# Fitting a minibinder to a Nocardia lectin domain

The surface this binder covers combines exposed aromatic and aliphatic side chains, glycine-rich loops and a pair of arginines. It belongs to a ricin B lectin domain-containing protein from Nocardia, and the 82-residue minibinder meets it with its N-terminal loop and its first and third helices.

Target: MIVSAVAGTVVGAAPAQAEFAYWLMYNRGNGQCMTIENDPHNAVGGTARFAPCNANDRRQWWLRATTGPDTIAFSTHDLTRGKHQCIENAAGGWGLAFLGDCDSGNYKQNFTLEYVFFPDGKASTVYKAALDTRRLSVPSAAGTSYVTIRDGFANEDARMQWDQLPTP

Starting design: QKVKIDKKELKDTIDNARKIVKDAKISDKQRKKLEKKVKKYEDRFNEFDDIDNEDLTDEDEKELAKVLEGIAKILIYLYHQQ

Computed backbone of the complex, before any changes:
Amino acid sequence: MIVSAVAGTVVGAAPAQAEFAYWLMYNRGNGQCMTIENDPHNAVGGTARFAPCNANDRRQWWLRATTGPDTIAFSTHDLTRGKHQCIENAAGGWGLAFLGDCDSGNYKQNFTLEYVFFPDGKASTVYKAALDTRRLSVPSAAGTSYVTIRDGFANEDARMQWDQLPTP
Amino acid sequence: QKVKIDKKELKDTIDNARKIVKDAKISDKQRKKLEKKVKKYEDRFNEFDDIDNEDLTDEDEKELAKVLEGIAKILIYLYHQQ
Repeated sequence: MIVSAVAGTVVGAAPAQAEFAYWLMYNRGNGQCMTIENDPHNAVGGTARFAPCNANDRRQWWLRATTGPDTIAFSTHDLTRGKHQCIENAAGGWGLAFLGDCDSGNYKQNFTLEYVFFPDGKASTVYKAALDTRRLSVPSAAGTSYVTIRDGFANEDARMQWDQLPTP
Repeated sequence: QKVKIDKKELKDTIDNARKIVKDAKISDKQRKKLEKKVKKYEDRFNEFDDIDNEDLTDEDEKELAKVLEGIAKILIYLYHQQ
């Protein structure tokens, strides 16, 4: 029974699992992990960037918090001024993923999930901003980059494909 | 496998930044300063106009990444002014 579509690859991306575990968010487009740009102790309202994956760097630890039946938010592990920060889609063509204080009522922090399946049975996740369907993404593989929320990708584009890697 | 920078996407980002600076609720002095910075990055980007994306060298992509970085800093600044 290939109810195994329920298998870990699909279920492993399920929101409920993300509520209680921190993950590195690895982007297949540039081979790097999403990280806080600003020191979480000093700044509010920074952005997310990419860095080489380092499971011991708490700035790369993200909780996929359930925010609705089909939506999640990405919450930081460490606090900034006493509050977790969440990835936020700034409206109006900004093109960047910003950080804001986590707020379950702020739908700019909500993403829906779509899965990409590979021939070997593994999967990757596309995160679409809930309100405008733009995709969490990388603009390029060259050097340091900010995380973007953009349209215009072909379905096979690795720049919008994300994997969860474990933390300690 | 690393994804190469897409000049069209970077161009769109620069164009969007120019529009955001134009419409931002900031002083005329601040706007003029930021327009100058966007123009500087746009001019640097335009030096790569004759190079197809597939022909960009690693050094070319490093320079274009600096353009993206500069534009991103402008957008971060403006986002937190509002």

Structures and outcomes here are all computed, not measured. Each candidate edits the working design, the best so far, and is compared with it. Edited residues are the binder's, and their contact partners are the target's.

## Candidate 1: Lys19Arg and Ala72Gln

Lys19, in helix 1, has no lasting contact, while Ala72, in helix 3, rests on Leu96 and Tyr146. What happens to binding in this variant?

Prediction: It likely goes up. Gln72 keeps both partners and may cover them more fully, but Arg19 finds none, and the contacts leave the gain unexplained. Both edits enter the working design.

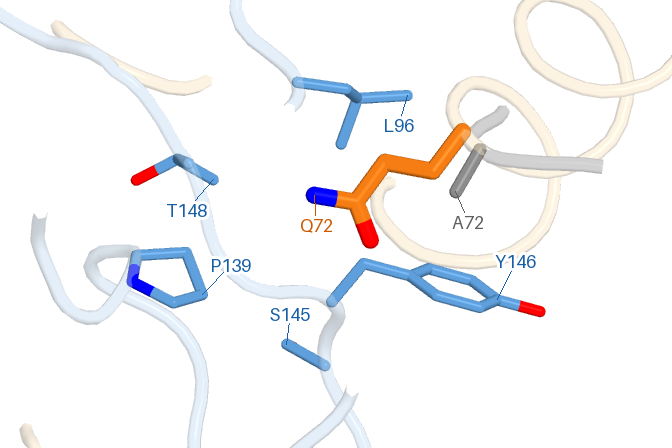
Ala72Gln near Leu96 and Tyr146, with the old side chain gray, the new one orange and target residues blue. Throughout, dashed lines are the polar contacts of just the one model drawn; some don't hold up in repeat predictions, and the text doesn't count them.

## Candidate 2: Leu75Val, Ile76Val and Leu78Tyr

In helix 3, Leu75 touches Trp94 and Leu96, Ile76 touches Thr47, Leu96 and Tyr146, and Leu78 touches Trp94. Do these edits give the target a stronger partner?

Prediction: No, a far weaker one. No reliable binding position emerges. The valines may underfill this hydrophobic patch, or tyrosine may crowd it.

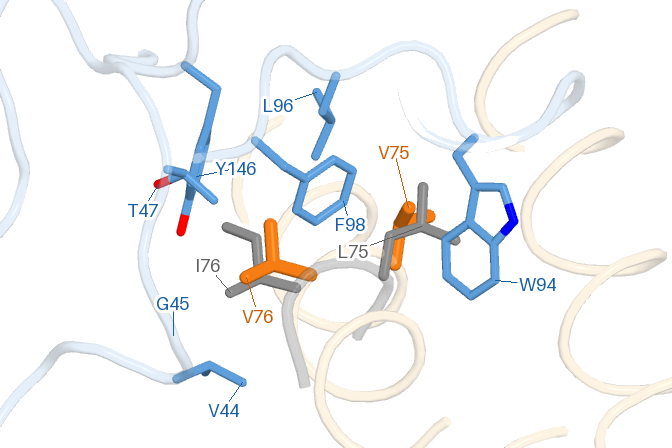
Ile76Val and Leu75Val near Trp94, Leu96 and Tyr146.

## Candidate 3: Glu9Asp, Glu69Leu and Tyr79Ala

Glu9, in helix 1, forms salt bridges with Arg150 and Arg159, and Glu69, in helix 3, with Arg49. Tyr79, further along, lies against Ala90, Trp94 and Phe98 and hydrogen-bonds to Glu88. What follows for target engagement?

Prediction: Probably much weaker engagement. The binder's placement becomes uncertain. Shortening one acid, removing another and deleting a ring could each contribute.

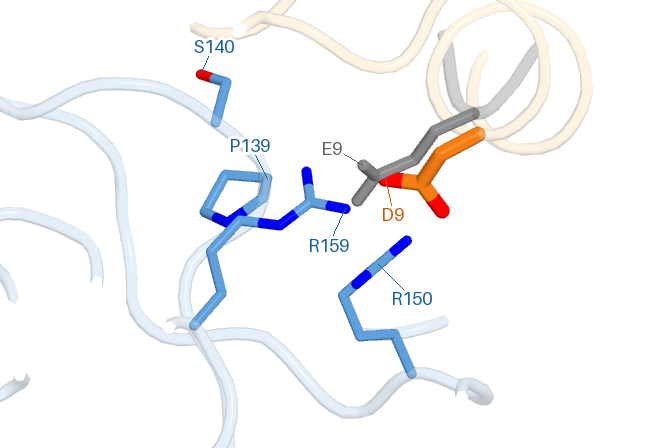
Glu9Asp near Arg150 and Arg159.

## Candidate 4: Lys4Met, Ile5Thr and Tyr79Glu

In the N-terminal loop, Lys4 grazes Ser140, while Ile5 touches Ala141 and makes a backbone hydrogen bond with Ser140. Tyr79 sits as before. Which way does affinity shift?

Prediction: Downward; affinity likely drops sharply. The model finds no convincing complex. An acid at 79 plausibly suits neither the aromatic patch nor nearby Glu88.

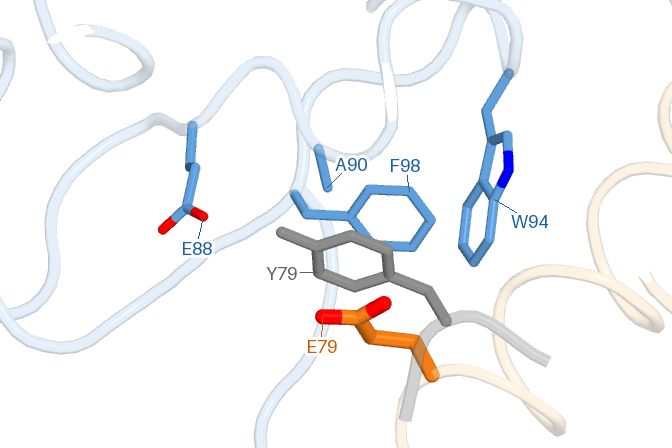
Tyr79Glu near Glu88, Trp94 and Phe98.

## Candidate 5: Val3Leu, Ile5Met and Val38Ile

Val3 touches Asn30, Val138 and Ala141, Ile5 adjoins Ser140 and Ala141, and Val38, in helix 2, has no regular partner. Do these edits make a better binder?

Prediction: Yes, they likely do. Leu3 reaches Gly29, Asn30, Ser140 and Arg159, Met5 stays on Ala141, and Ile38 remains off the interface. Longer nonpolar side chains may seat the loop better. All three edits carry forward.

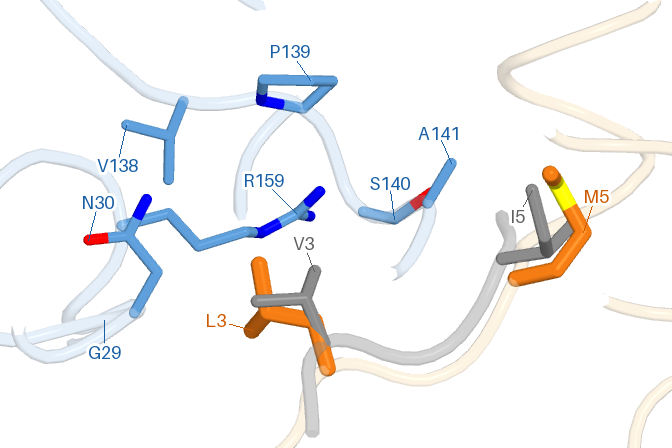
Val3Leu and Ile5Met near Asn30, Ala141 and Arg159.

## Candidate 6: Met5Asn and Arg19Asn

Met5 leans on Ala141, and Arg19 now hydrogen-bonds to the Gly92 backbone. What happens to binding?

Prediction: It likely goes down. Asn5 only brushes Ser140 and Arg159, Asn19 loses contact, and the binder's Leu3 slips from most of its partners. Asparagine may be too polar at 5 and too short at 19.

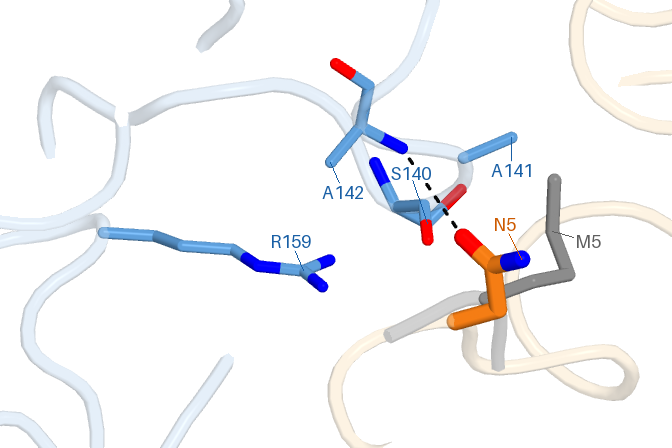
Met5Asn near Ser140, Ala141 and Arg159, with the old binder overlaid on the new pose.

## Candidate 7: Leu75Phe and Tyr79Lys

Leu75 covers Trp94 and Leu96, while Tyr79 meets Glu88, Ala90, Trp94 and Phe98. Does the target gain a stronger partner?

Prediction: No, a much weaker one. The binder has no dependable placement. Lysine could pair with Glu88 but lacks a flat ring, and phenylalanine may be too bulky at 75.

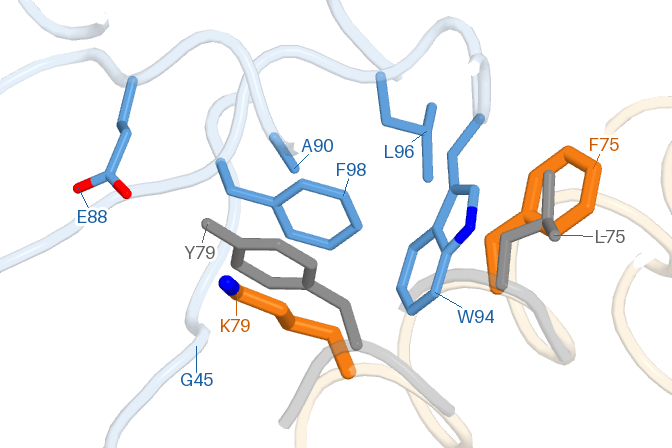
Tyr79Lys and Leu75Phe near Glu88, Trp94 and Leu96.

## Candidate 8: Thr13Asp, Leu78Val and His80Lys

Thr13, in helix 1, makes no consistent contact. Leu78 touches Trp94, and His80 hydrogen-bonds to the backbone of Gly45 and Gly46. How does engagement respond?

Prediction: Probably stronger engagement. Asp13 forms a salt bridge with Arg150, Val78 keeps Trp94, and Lys80 bonds to the His41 backbone. A second acid facing the arginines may help, though no edit is tested alone. The gain comes despite the binder's Tyr79 losing its bond to Glu88. All three join the working design.

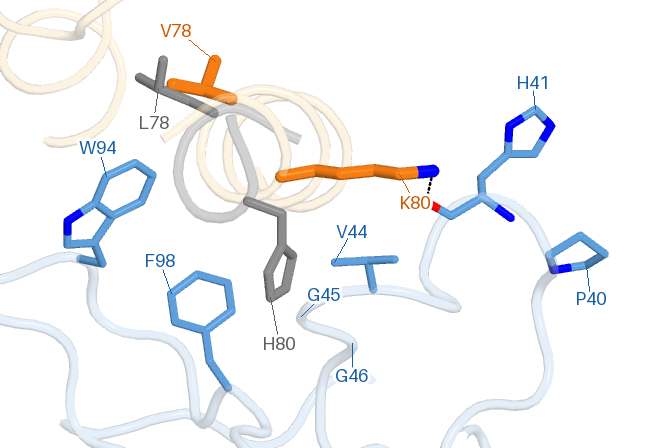
His80Lys and Leu78Val near His41, Gly45 and Trp94.

## Candidate 9: Gln1Thr, Leu3Asp and Ile20Thr

Gln1 hydrogen-bonds to Tyr26 and the Gly31 backbone, Leu3 nestles among Gly29, Asn30, Ser140 and Arg159, and Ile20, in helix 1, touches Trp94. Where does affinity move?

Prediction: Downward, likely a long way. Thr1 bonds to the Gly29 backbone instead and Thr20 keeps Trp94, but Asp3 only skims Gly29 and Ser140. Losing nonpolar bulk may loosen the fit.

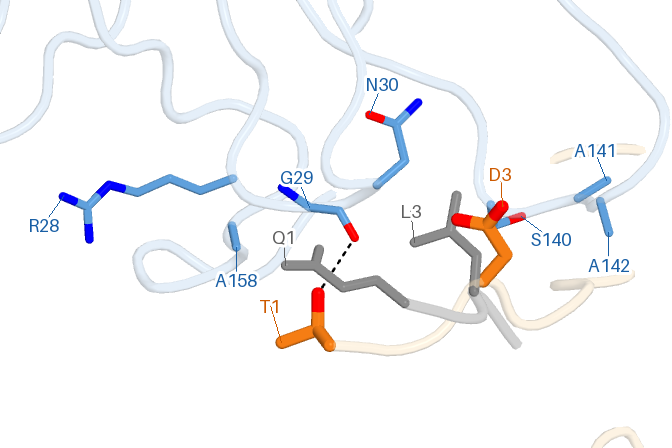
Leu3Asp and Gln1Thr near Gly29, Asn30 and Ser140.

## Candidate 10: Lys4Gly, Glu9Ile and Leu68Gln

Lys4 grazes Ser140, Glu9 pairs with both arginines, and Leu68, in helix 3, touches Pro139 and Thr144. Is this a better binder?

Prediction: No, likely a far worse one. Gly4 gains a backbone bond to Arg159, and Gln68 bonds to Ser140 and Ser145. Ile9 touches the arginines without balancing their charge, which probably outweighs those additions.

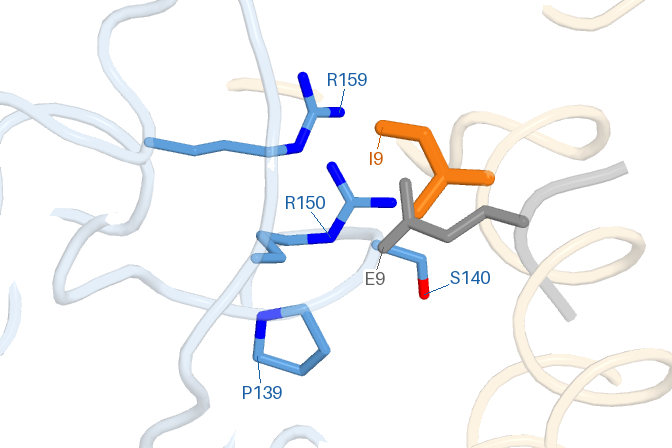
Glu9Ile near Ser140, Arg150 and Arg159.

## Candidate 11: Met5Tyr and Glu69Met

Met5 rests on Ala141, and Glu69 now only brushes Gly143, Thr144 and Tyr146. What becomes of binding?

Prediction: It likely goes down. Tyr5 keeps Ala141, and Met69 settles against Thr144 and Tyr146, so the contacts do not explain the decline.

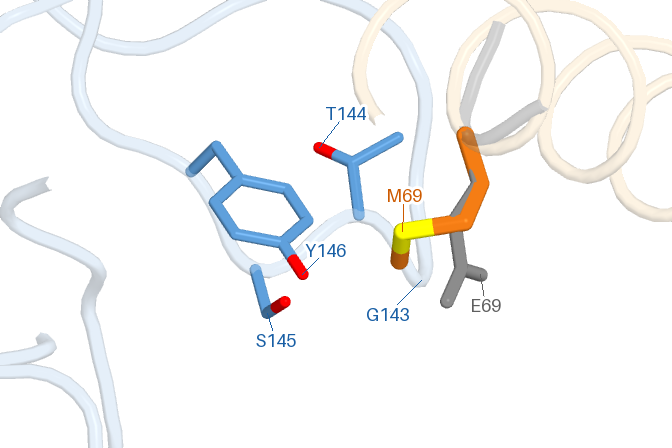
Glu69Met near Thr144 and Tyr146.

## Candidate 12: Glu9Gln and Tyr79Ile

Glu9 bridges Arg150 and Arg159, and Tyr79 spans Ala90, Trp94 and Phe98. Does this pair give the target a stronger partner?

Prediction: No, a far weaker one. Gln9 touches Arg150 without a salt bridge, and Ile79 keeps the aromatics but misses Ala90. Both lost charge and lost ring surface may matter.

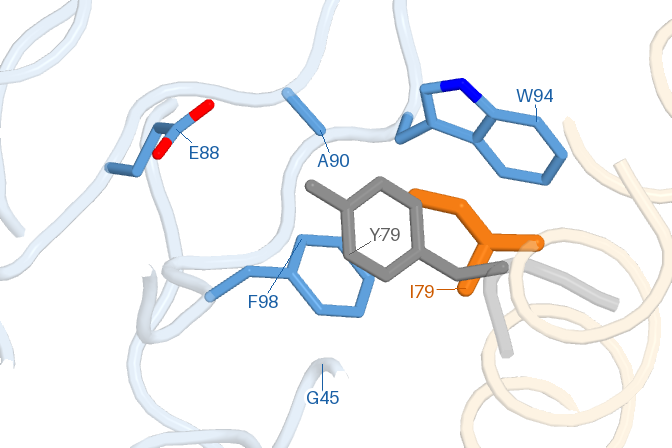
Tyr79Ile near Ala90, Trp94 and Phe98.

## Candidate 13: Arg19Lys, Val78Leu and Tyr79Phe

Arg19 hydrogen-bonds to the backbone of Gly92 and Gly93. Val78 touches Trp94, as does Tyr79, which also meets Ala90 and Phe98. What is the consequence for engagement?

Prediction: Probably much weaker engagement. Leu78 and Phe79 preserve those contacts, and Phe79 adds Gly45, but Lys19 lets go of the glycines. Arginine's branched tip may suit that loop better, though the missing tyrosine hydroxyl could also count.

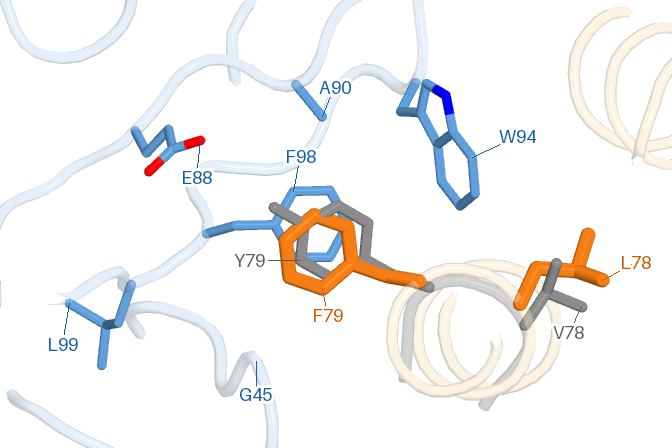
Tyr79Phe and Val78Leu near Ala90, Trp94 and Phe98.

## Candidate 14: Gln1Met, Glu9Lys and Glu69Asp

Gln1 bonds to Tyr26 and Gly31, Glu9 pairs with the arginines, and Glu69 lightly touches Gly143, Thr144 and Tyr146. Which way does affinity shift?

Prediction: Downward; affinity likely falls steeply. Met1 loses contact and Asp69 stays marginal. Lys9 forms a salt bridge with Asp157 but sits near Arg159, where repulsion is plausible.

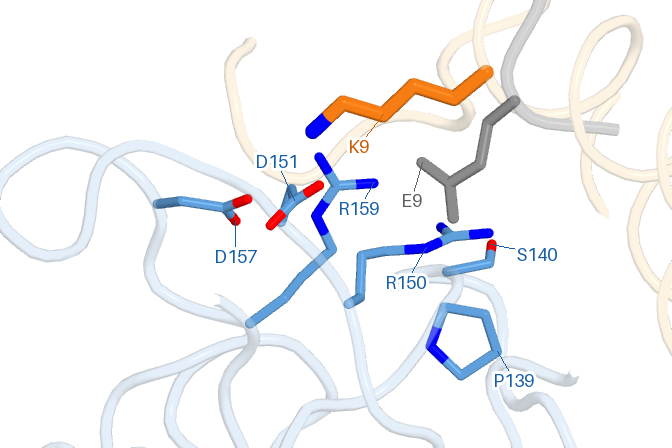
Glu9Lys near Arg150, Asp157 and Arg159.

## Candidate 15: Glu9Gln, Glu69Gln and Leu75Ile

Glu9 holds Arg150 and Arg159, Glu69 skirts the loop around Thr144, and Leu75 covers Trp94 and Leu96. Do these edits improve the binder?

Prediction: No, they likely make it far worse. Gln69 and Ile75 largely repeat the old contacts, while Gln9 touches Arg150 and Phe153 without salt bridges. The missing charge is again the leading suspect.

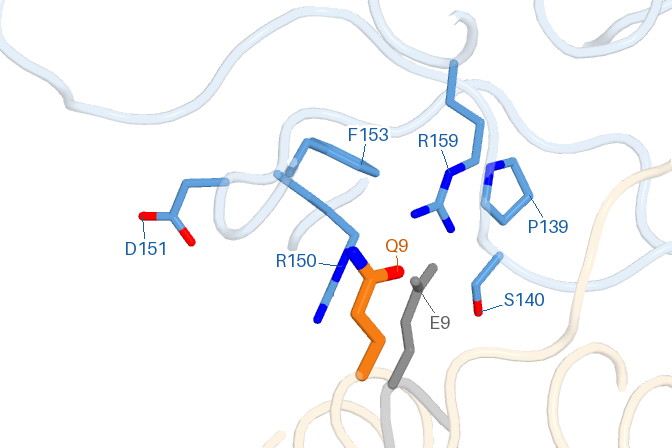
Glu9Gln near Arg150, Phe153 and Arg159.

## Candidate 16: Leu3Phe, Met5Tyr and Leu68His

Leu3 meets Gly29, Asn30, Ser140 and Arg159, Met5 meets Ala141, and Leu68 meets Pro139 and Thr144. What happens to binding?

Prediction: It likely drops a great deal. Phe3 loses Asn30, Tyr5 adds Ser140, and His68 trades its partners for Ala141. Rigid rings may fit these loops less well than flexible side chains.

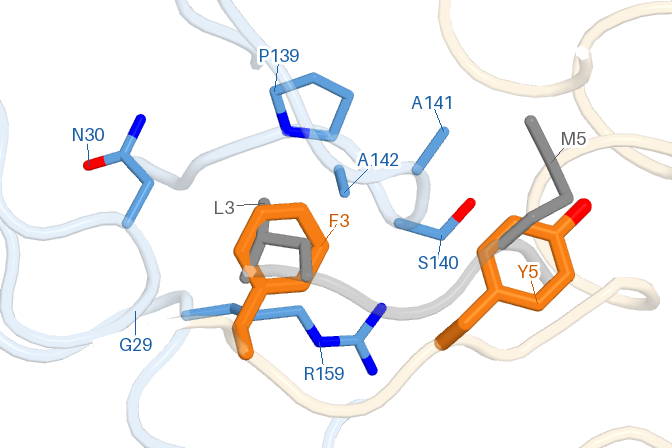
Leu3Phe and Met5Tyr near Asn30, Ser140 and Ala141.

## What this target wants

The best design is candidate 8, which includes the edits of candidates 1 and 5 and is predicted to bind far better than the start.

Final design: QKLKMDKKELKDDIDNARRIVKDAKISDKQRKKLEKKIKKYEDRFNEFDDIDNEDLTDEDEKELAKVLEGIQKILIYVYKQQ

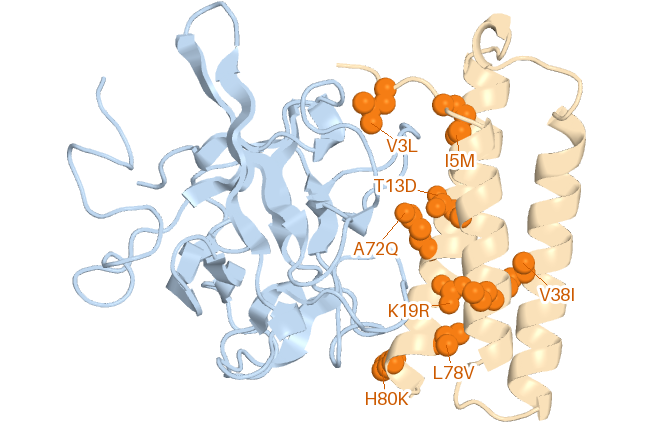
The final complex, with the target pale blue, the binder pale orange and side chains changed from the start as orange spheres.

Because edits come in groups, each preference is an inference. The predictions favor acids facing the target's Arg150 and Arg159: glutamate at binder position 9, supported by aspartate at 13. Every candidate replacing Glu9 fares far worse, even with aspartate, so reach may matter alongside charge.

Over the target's hydrophobic patch of Trp94, Leu96, Phe98 and Tyr146, they favor the binder's Ile20, Gln72, Leu75, Ile76, Val78 and Tyr79. No candidate replacing Leu75 or Tyr79 holds up, even with a similar side chain.

Along the target's loops, they favor flexible nonpolar side chains at binder positions 3, 5 and 68, and long hydrogen-bond donors at 1, 19 and 80. They disfavor rings or polar residues at 3, 5 and 68, charge at 79, and giving up Glu9's salt bridges for new contacts elsewhere.